Minibinder variants against Nocardia DNA-directed RNA polymerase subunit beta

The target was DNA-directed RNA polymerase subunit beta from Nocardia.

Target sequence: MEYVPFGDTPYTRCLYYRQVCNLPASIDPPELGRIVIRADNVWALMMPSALGLAVKKDLQRCRTHEAGDGAGPIISHVRSGRWSFLIQPDLPDDTALFAEMFRLDVSVVRTGATIALPSPTDRGELFRRWIQPPRSDFRPSGSIVIESIRACAGHSGWLRTPTGPAR

Starting binder sequence: MKLSKEEIKKIIEELIEQDIDIMSFVDQKHRDQPPEFISLLKEVVDSMGTKRAKKFKKRVANYLEDNGEDELLKLLL

Co-folded model of the target and the binder:
């Protein structure tokens, strides 16, 4: 069988995303070669890179998957210092959950929103990079990633104030 | 039907007051009118002037920039 190559142009990369990853990718706008999906069958959790690294390690250590990717596809947004985890669209419509995530500096990207994917034209100062590129249609459960976020944020203390308890 | 300008502003104020990420509120209808929604968001944030409103605006701006929504980012800023 012929592999669909990862692609080194916006068009060929978009084919890889569509055919290998089952991501509904399109090029928009064409003059920039930017690759986007409209969130529907794929959602995202966007978080600070420090939390993202902890979550990635947690998911890889604690999870075994048939695709072998553990944490699934992860995008780094270099300019904002944030990572996006592509997830299954399985989170409940729960205001308390969204408030909790907002306080942890985690954005929950759901149906209707735009998710930008790395493109070969993404270089220099504007680019997105794969921390963990997709190699299949595997994406972790959003609920599993949320559990990992909670564990890592509570355990690491990275959101705590600098002043420790007097105890 | 379609939400009025005033109804949208009330929704935005509620999202800000409850610390709810705007991306969690996005659905197909609000997505279809992003320039108007972003302009209303800017109006509400500027009117409130609170730390919470500024934090909310920053989170939306980061999302827009990260996902290549350059024209919408211009409207917000």
């Amino acid at each position: 069988m012929e592999y669909v190559p990862f692609g080194d142009t916006p068009y060929t990369r978009c084919l890889y995303y569509r055919q290998v990853c089952n991501l509904p990718a399109s090029i928009d706008p064409p003059e920039l070669g930017r690759i986007v999906i409209r969130a529907d069958n794929v959602w995202a959790l966007m978080m600070p890179s420090a939390l993202g690294l902890a979550v990635k390690k947690d998911l890889q250590r604690c999870r075994t998957h048939e695709a072998g990717d553990g944490a699934g596809p992860i995008i780094s947004h270099v300019r904002s210092g944030r990572w996006s985890f592509l997830i299954q669209p399985d989170l409940p419509d729960d205001t308390a959950l969204f408030a909790e995530m907002f306080r942890l500096d985690v954005s929950v990207v759901r149906t209707g929103a735009t998710i930008a994917l790395p493109s070969p034209t993404d270089r220099g100062e504007l680019f997105r990079r794969w921390i963990q590129p997709p190699r299949s249609d595997f994406r972790p459960s959003g609920s599993i990633v949320i559990e990992s976020i909670r564990a890592c944020a509570g355990h690491s203390g990275w959101l705590r104030t600098p002043t420790g308890p007097a105890r | 039907m379609k939400l009025s300008k005033e109804e949208i502003k009330k929704i935005i104020e509620e999202l800000i007051e409850q610390d709810i990420d705007i991306m969690s509120f996005v659905d197909q209808k609000h997505r279809d009118q992003p320039p108007e929604f972003i302009s209303l968001l800017k109006e509400v944030v500027d009117s409130m002037g609170t730390k919470r409103a500024k934090k909310f605006k920053k989170r939306v701006a980061n999302y827009l920039e990260d996902n290549g929504e350059d024209e919408l980012l211009k409207l917000l800023l």

All structures and binding effects described here were computed, not measured.

The first variant, Asp27Tyr in binder helix 2, was far superior by the score and became the running best. The aspartate had no stable partner, whereas the tyrosine lay against target Gly112 and Ala113. Such small residues leave the backbone accessible, which probably suited a broad aromatic ring.

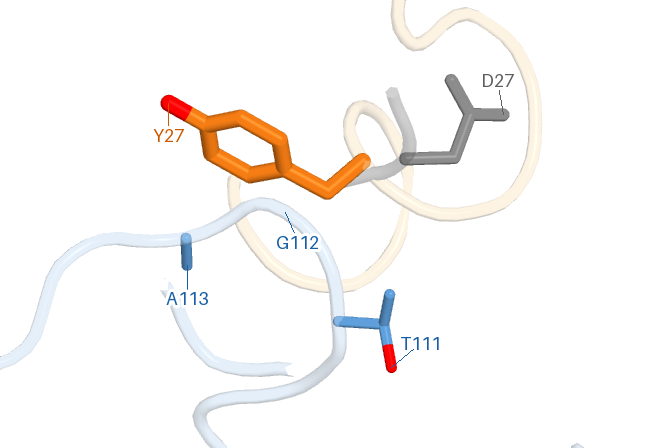
Asp27Tyr beside target Gly112 and Ala113, with the old side chain gray, the new one orange and target residues blue. Here and below, any dashes link polar atoms that lie close in one sampled model; some don't hold up in repeat predictions, and the text doesn't count them.

Asp21Tyr, in a binder loop, made the modelled interaction much weaker. The aspartate had only grazed target Phe102, Ser107 and Val108. Tyrosine pressed against target Phe102 and Arg103, but the binder shifted, and its Asp19 lost a salt bridge to Arg103. The ring may have been too bulky for the original placement.

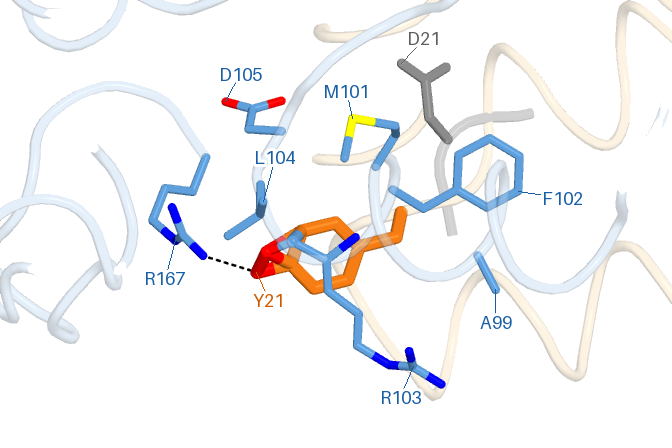
Asp21Tyr near target Phe102 and Arg103, with the old binder overlaid on the new pose.

Tyr27Phe, paired with Glu65Met in helix 4, was inferior by the score. Phenylalanine kept the tyrosine's contacts, while methionine touched target Arg79 and Ser80 but could not replace the glutamate's salt bridge to Arg79. The lost charge was the likelier cause, although neither substitution was tested alone.

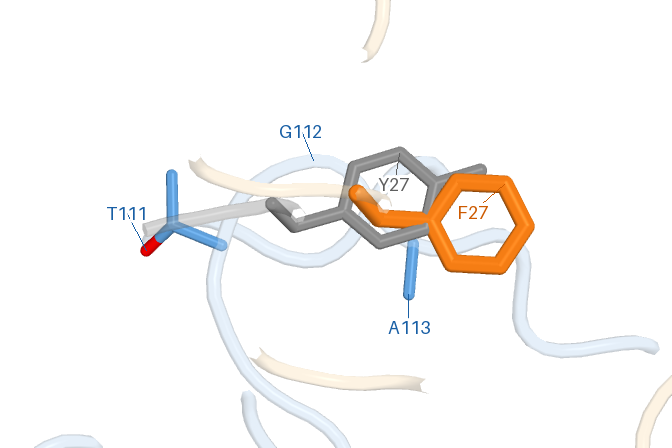
Tyr27Phe beside target Gly112 and Ala113.

Arg59Tyr in helix 4, with Glu69Gln in the following loop, was predicted to be severely damaging. Binder Arg59 had rested on target Phe102 and paired with Asp105, and binder Glu69 had hydrogen-bonded to target Thr114. The variant could not be placed reliably, leaving no new contacts to interpret.

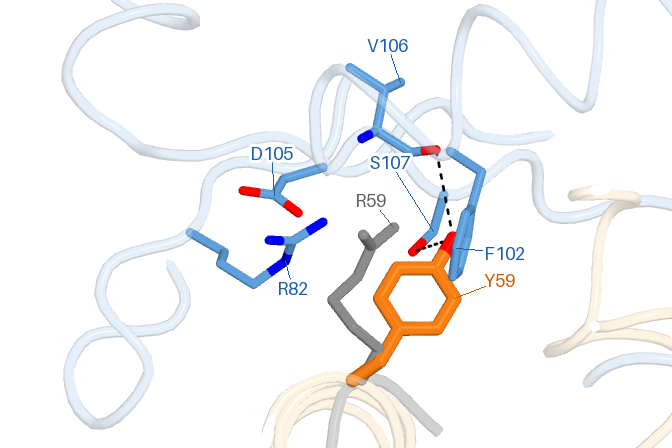
Arg59Tyr near target Arg82, Phe102 and Asp105.

With Tyr27Asp and Glu65Arg, the modelled interaction became much weaker. The restored aspartate touched target Ala113 but not Gly112, and the arginine put a positive charge beside target Arg79 in place of a salt bridge. Both the missing ring and charge repulsion plausibly contributed.

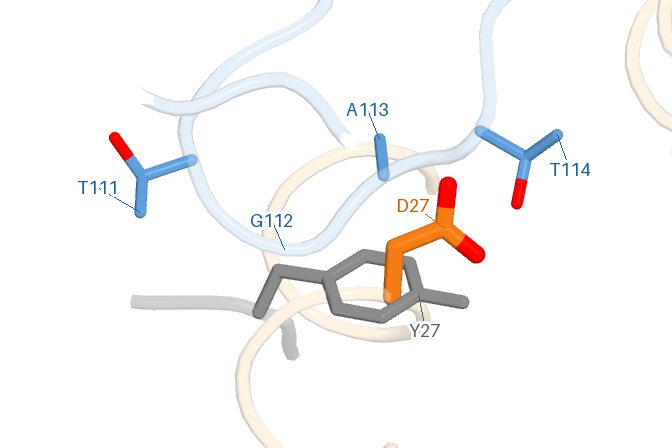
Tyr27Asp beside target Gly112, Ala113 and Thr114.

Phe56His and Asn62Asp, both in helix 4, were together predicted to be advantageous and joined Tyr27 in the running best. Histidine kept the contact with target Phe102. The asparagine had hydrogen-bonded to target Arg79, and the aspartate added a contact with neighbouring Ser80, while binder Lys55 gained contact with target Phe102 and a salt bridge to Asp105. Better charge pairing may have helped, but the two effects could not be separated.

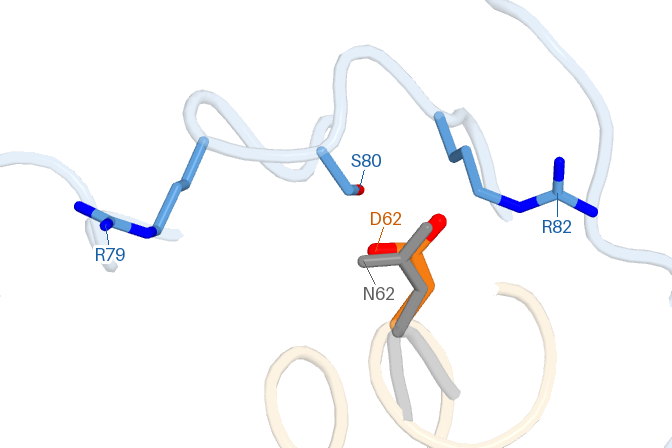
Asn62Asp near target Arg79, Ser80 and Arg82.

Gln28Gly in helix 2 and Pro34Val in helix 3 made the modelled interaction stronger, and both were carried forward. Glycine gave up the glutamine's hydrogen bond to the backbone of target Thr111 and most of its contact with Arg110. Binder Ser24, however, settled against target Phe98 and rearranged its hydrogen bonds to Val108 and Arg110. Binder position 34 had no lasting contact before or after. The pair may have let helix 2 seat better, though neither could be credited alone.

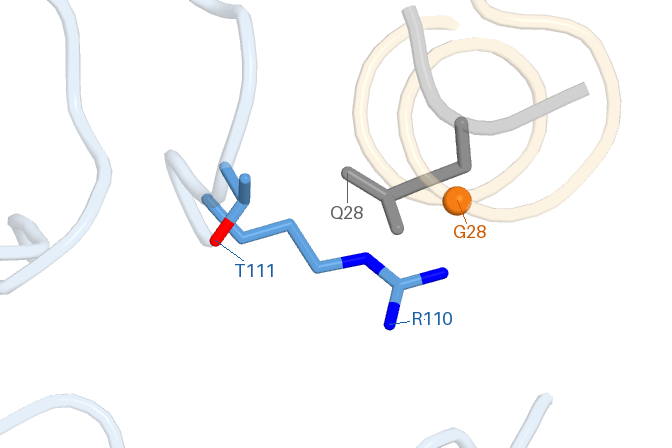
Gln28Gly beside target Arg110 and Thr111.

Leu40Ala and Ser47Lys, in helix 3, left the score essentially unchanged and were not kept. Neither position engaged the target with its old or new side chain, which probably explained the indifference.

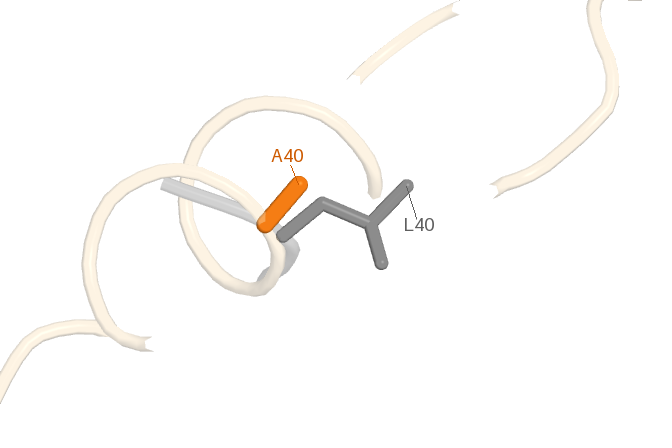
Leu40Ala, with no target residue close enough to be drawn.

The variant combining His56Arg and Arg59Ser was far inferior by the score. The new arginine still lay against target Phe102, but serine scarcely reached that ring and made no contact with target Asp105. Binder Lys55 also lost its hold on both residues. Serine was probably too short, although His56Arg may have shared the cost.

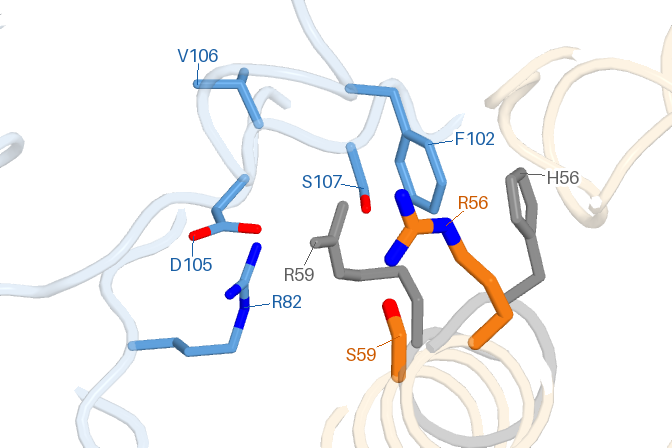
Arg59Ser and His56Arg near target Phe102 and Asp105.

Arg59Met alone was predicted to be tolerated, scoring about level with the running best, which kept its arginine. Methionine still lay against target Phe102 and Asp105, without the salt bridge to Asp105 but also without a like charge near target Arg82. This suggested that a long, flexible side chain mattered more here than charge.

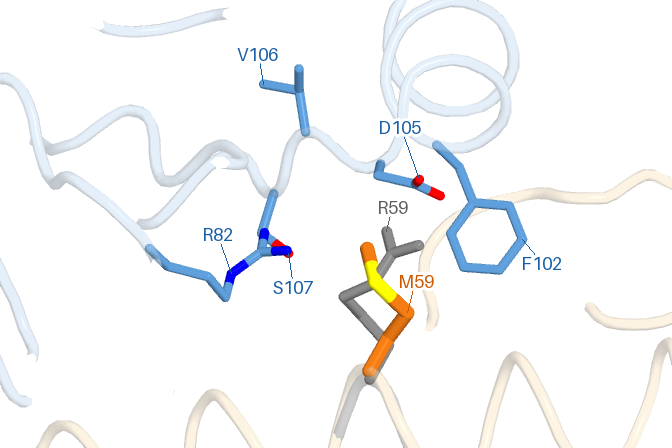
Arg59Met near target Arg82, Phe102 and Asp105.

Ile20Trp, in a loop, together with Arg59Thr weakened the modelled interaction. Tryptophan kept the isoleucine's contact with target Thr95 and added Ala99, but binder Phe25 came away from Thr95. Threonine touched target Phe102 but not Asp105. The result fitted a need for reach at binder position 59, though crowding by the tryptophan could also have contributed.

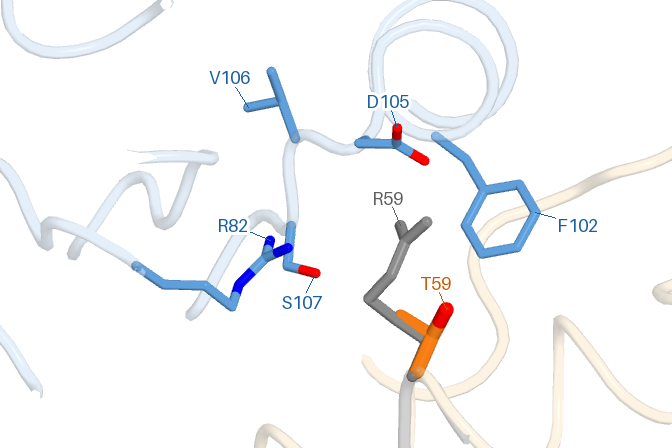
Arg59Thr near target Phe102 and Asp105.

Tyr63Leu, in helix 4, was about neutral by the score and was not adopted. The tyrosine had rested on target Val109 and hydrogen-bonded to the backbone of Thr114, whereas leucine met target Met46. One hydrophobic contact apparently made up for another, perhaps helped by a regained salt bridge between binder Asp19 and target Arg103.

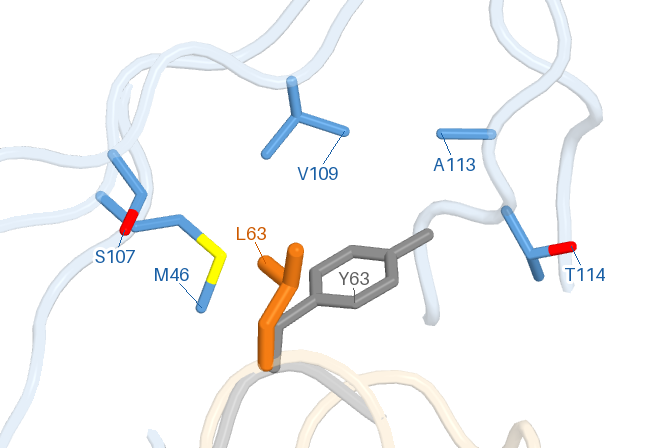
Tyr63Leu among target Met46, Val109 and Thr114.

Phe25Ile in helix 2 with Asp66Leu in helix 4 was predicted to be damaging. Binder position 25 switched from target Thr95 to Phe98. Leucine stayed against target Met46 and His77 but lacked the aspartate's salt bridge to Arg79 and hydrogen bond to Ser80, and binder Asp62 also lost its bonds to Arg79. Disruption of this polar network was a likely cause, though Phe25Ile could not be ruled out.

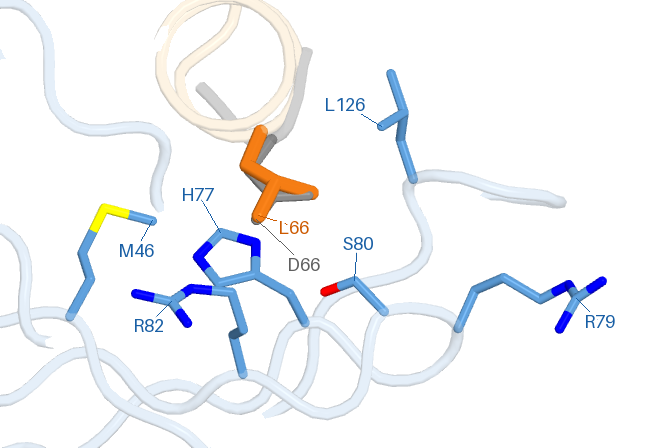
Asp66Leu among target Met46, His77, Arg79 and Ser80.

Glu65Asp with Glu69Trp was inferior by the score. The shorter acid kept its salt bridge to target Arg79, but binder Asp62 and Asp66 lost theirs. Tryptophan lay against target Thr114 without the glutamate's hydrogen bond. Either loss could have mattered, and keeping the charge at position 65 was not enough to preserve the network in this variant.

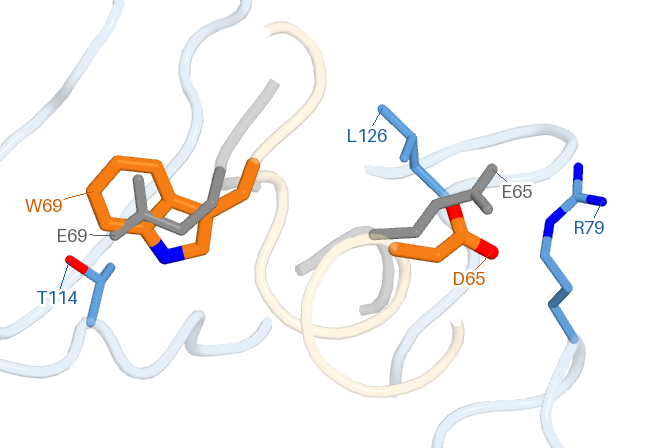
Glu65Asp and Glu69Trp with target Arg79, Thr114 and Leu126.

Ser24Glu, in helix 2, made the modelled interaction weaker. Glutamate stayed against target Phe98 and formed a salt bridge with Arg110, but it gave up the serine's hydrogen bond to the backbone of target Val108 and approached the negative charge of target Asp93. Those costs apparently outweighed the new ion pair.

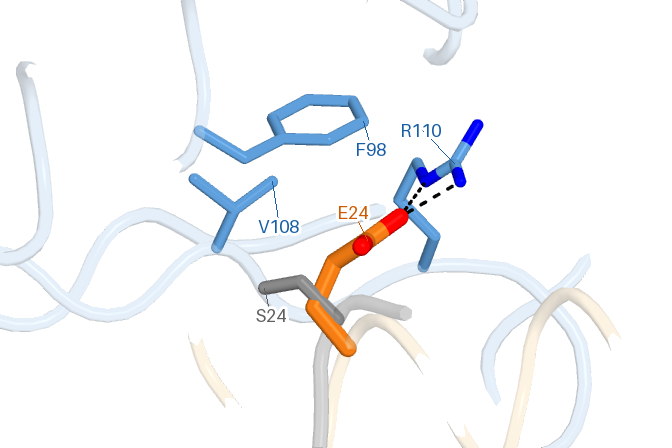
Ser24Glu beside target Phe98, Val108 and Arg110.

The overall best design carried Asp27Tyr, Gln28Gly, Pro34Val, Phe56His and Asn62Asp. It was far superior to the start by the score, and its interface was predicted with confidence.

Final binder sequence: MKLSKEEIKKIIEELIEQDIDIMSFVYGKHRDQVPEFISLLKEVVDSMGTKRAKKHKKRVADYLEDNGEDELLKLLL

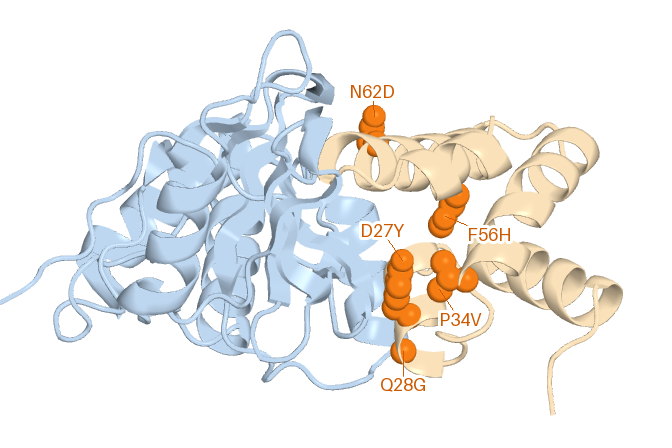
The final complex, with the target pale blue, the binder pale orange and side chains that differ from the start as orange spheres.

The predictions favored an interface carried by binder helices 2 and 4 and their adjoining loops. On helix 2, they favored an aromatic ring at position 27 over target Gly112 and Ala113, and a small hydrogen-bonding residue at 24 beside target Val108. Binder Gly28 and Val34 were supported only as a pair, as were His56 and Asp62. On helix 4, the preference was for a long, flexible arginine or methionine at 59, spanning target Phe102 and Asp105, and for the binder's acidic Asp62, Glu65 and Asp66 around target Arg79. Binder position 63 accepted tyrosine or leucine, and 40 and 47 tolerated change.

The predictions argued against tyrosine at binder position 21, glutamate at 24 and aspartate at 27. On the less direct evidence of paired substitutions, they also disfavored short or aromatic residues at 59, replacing Glu69, and nonpolar or positive side chains in place of the acids facing target Arg79.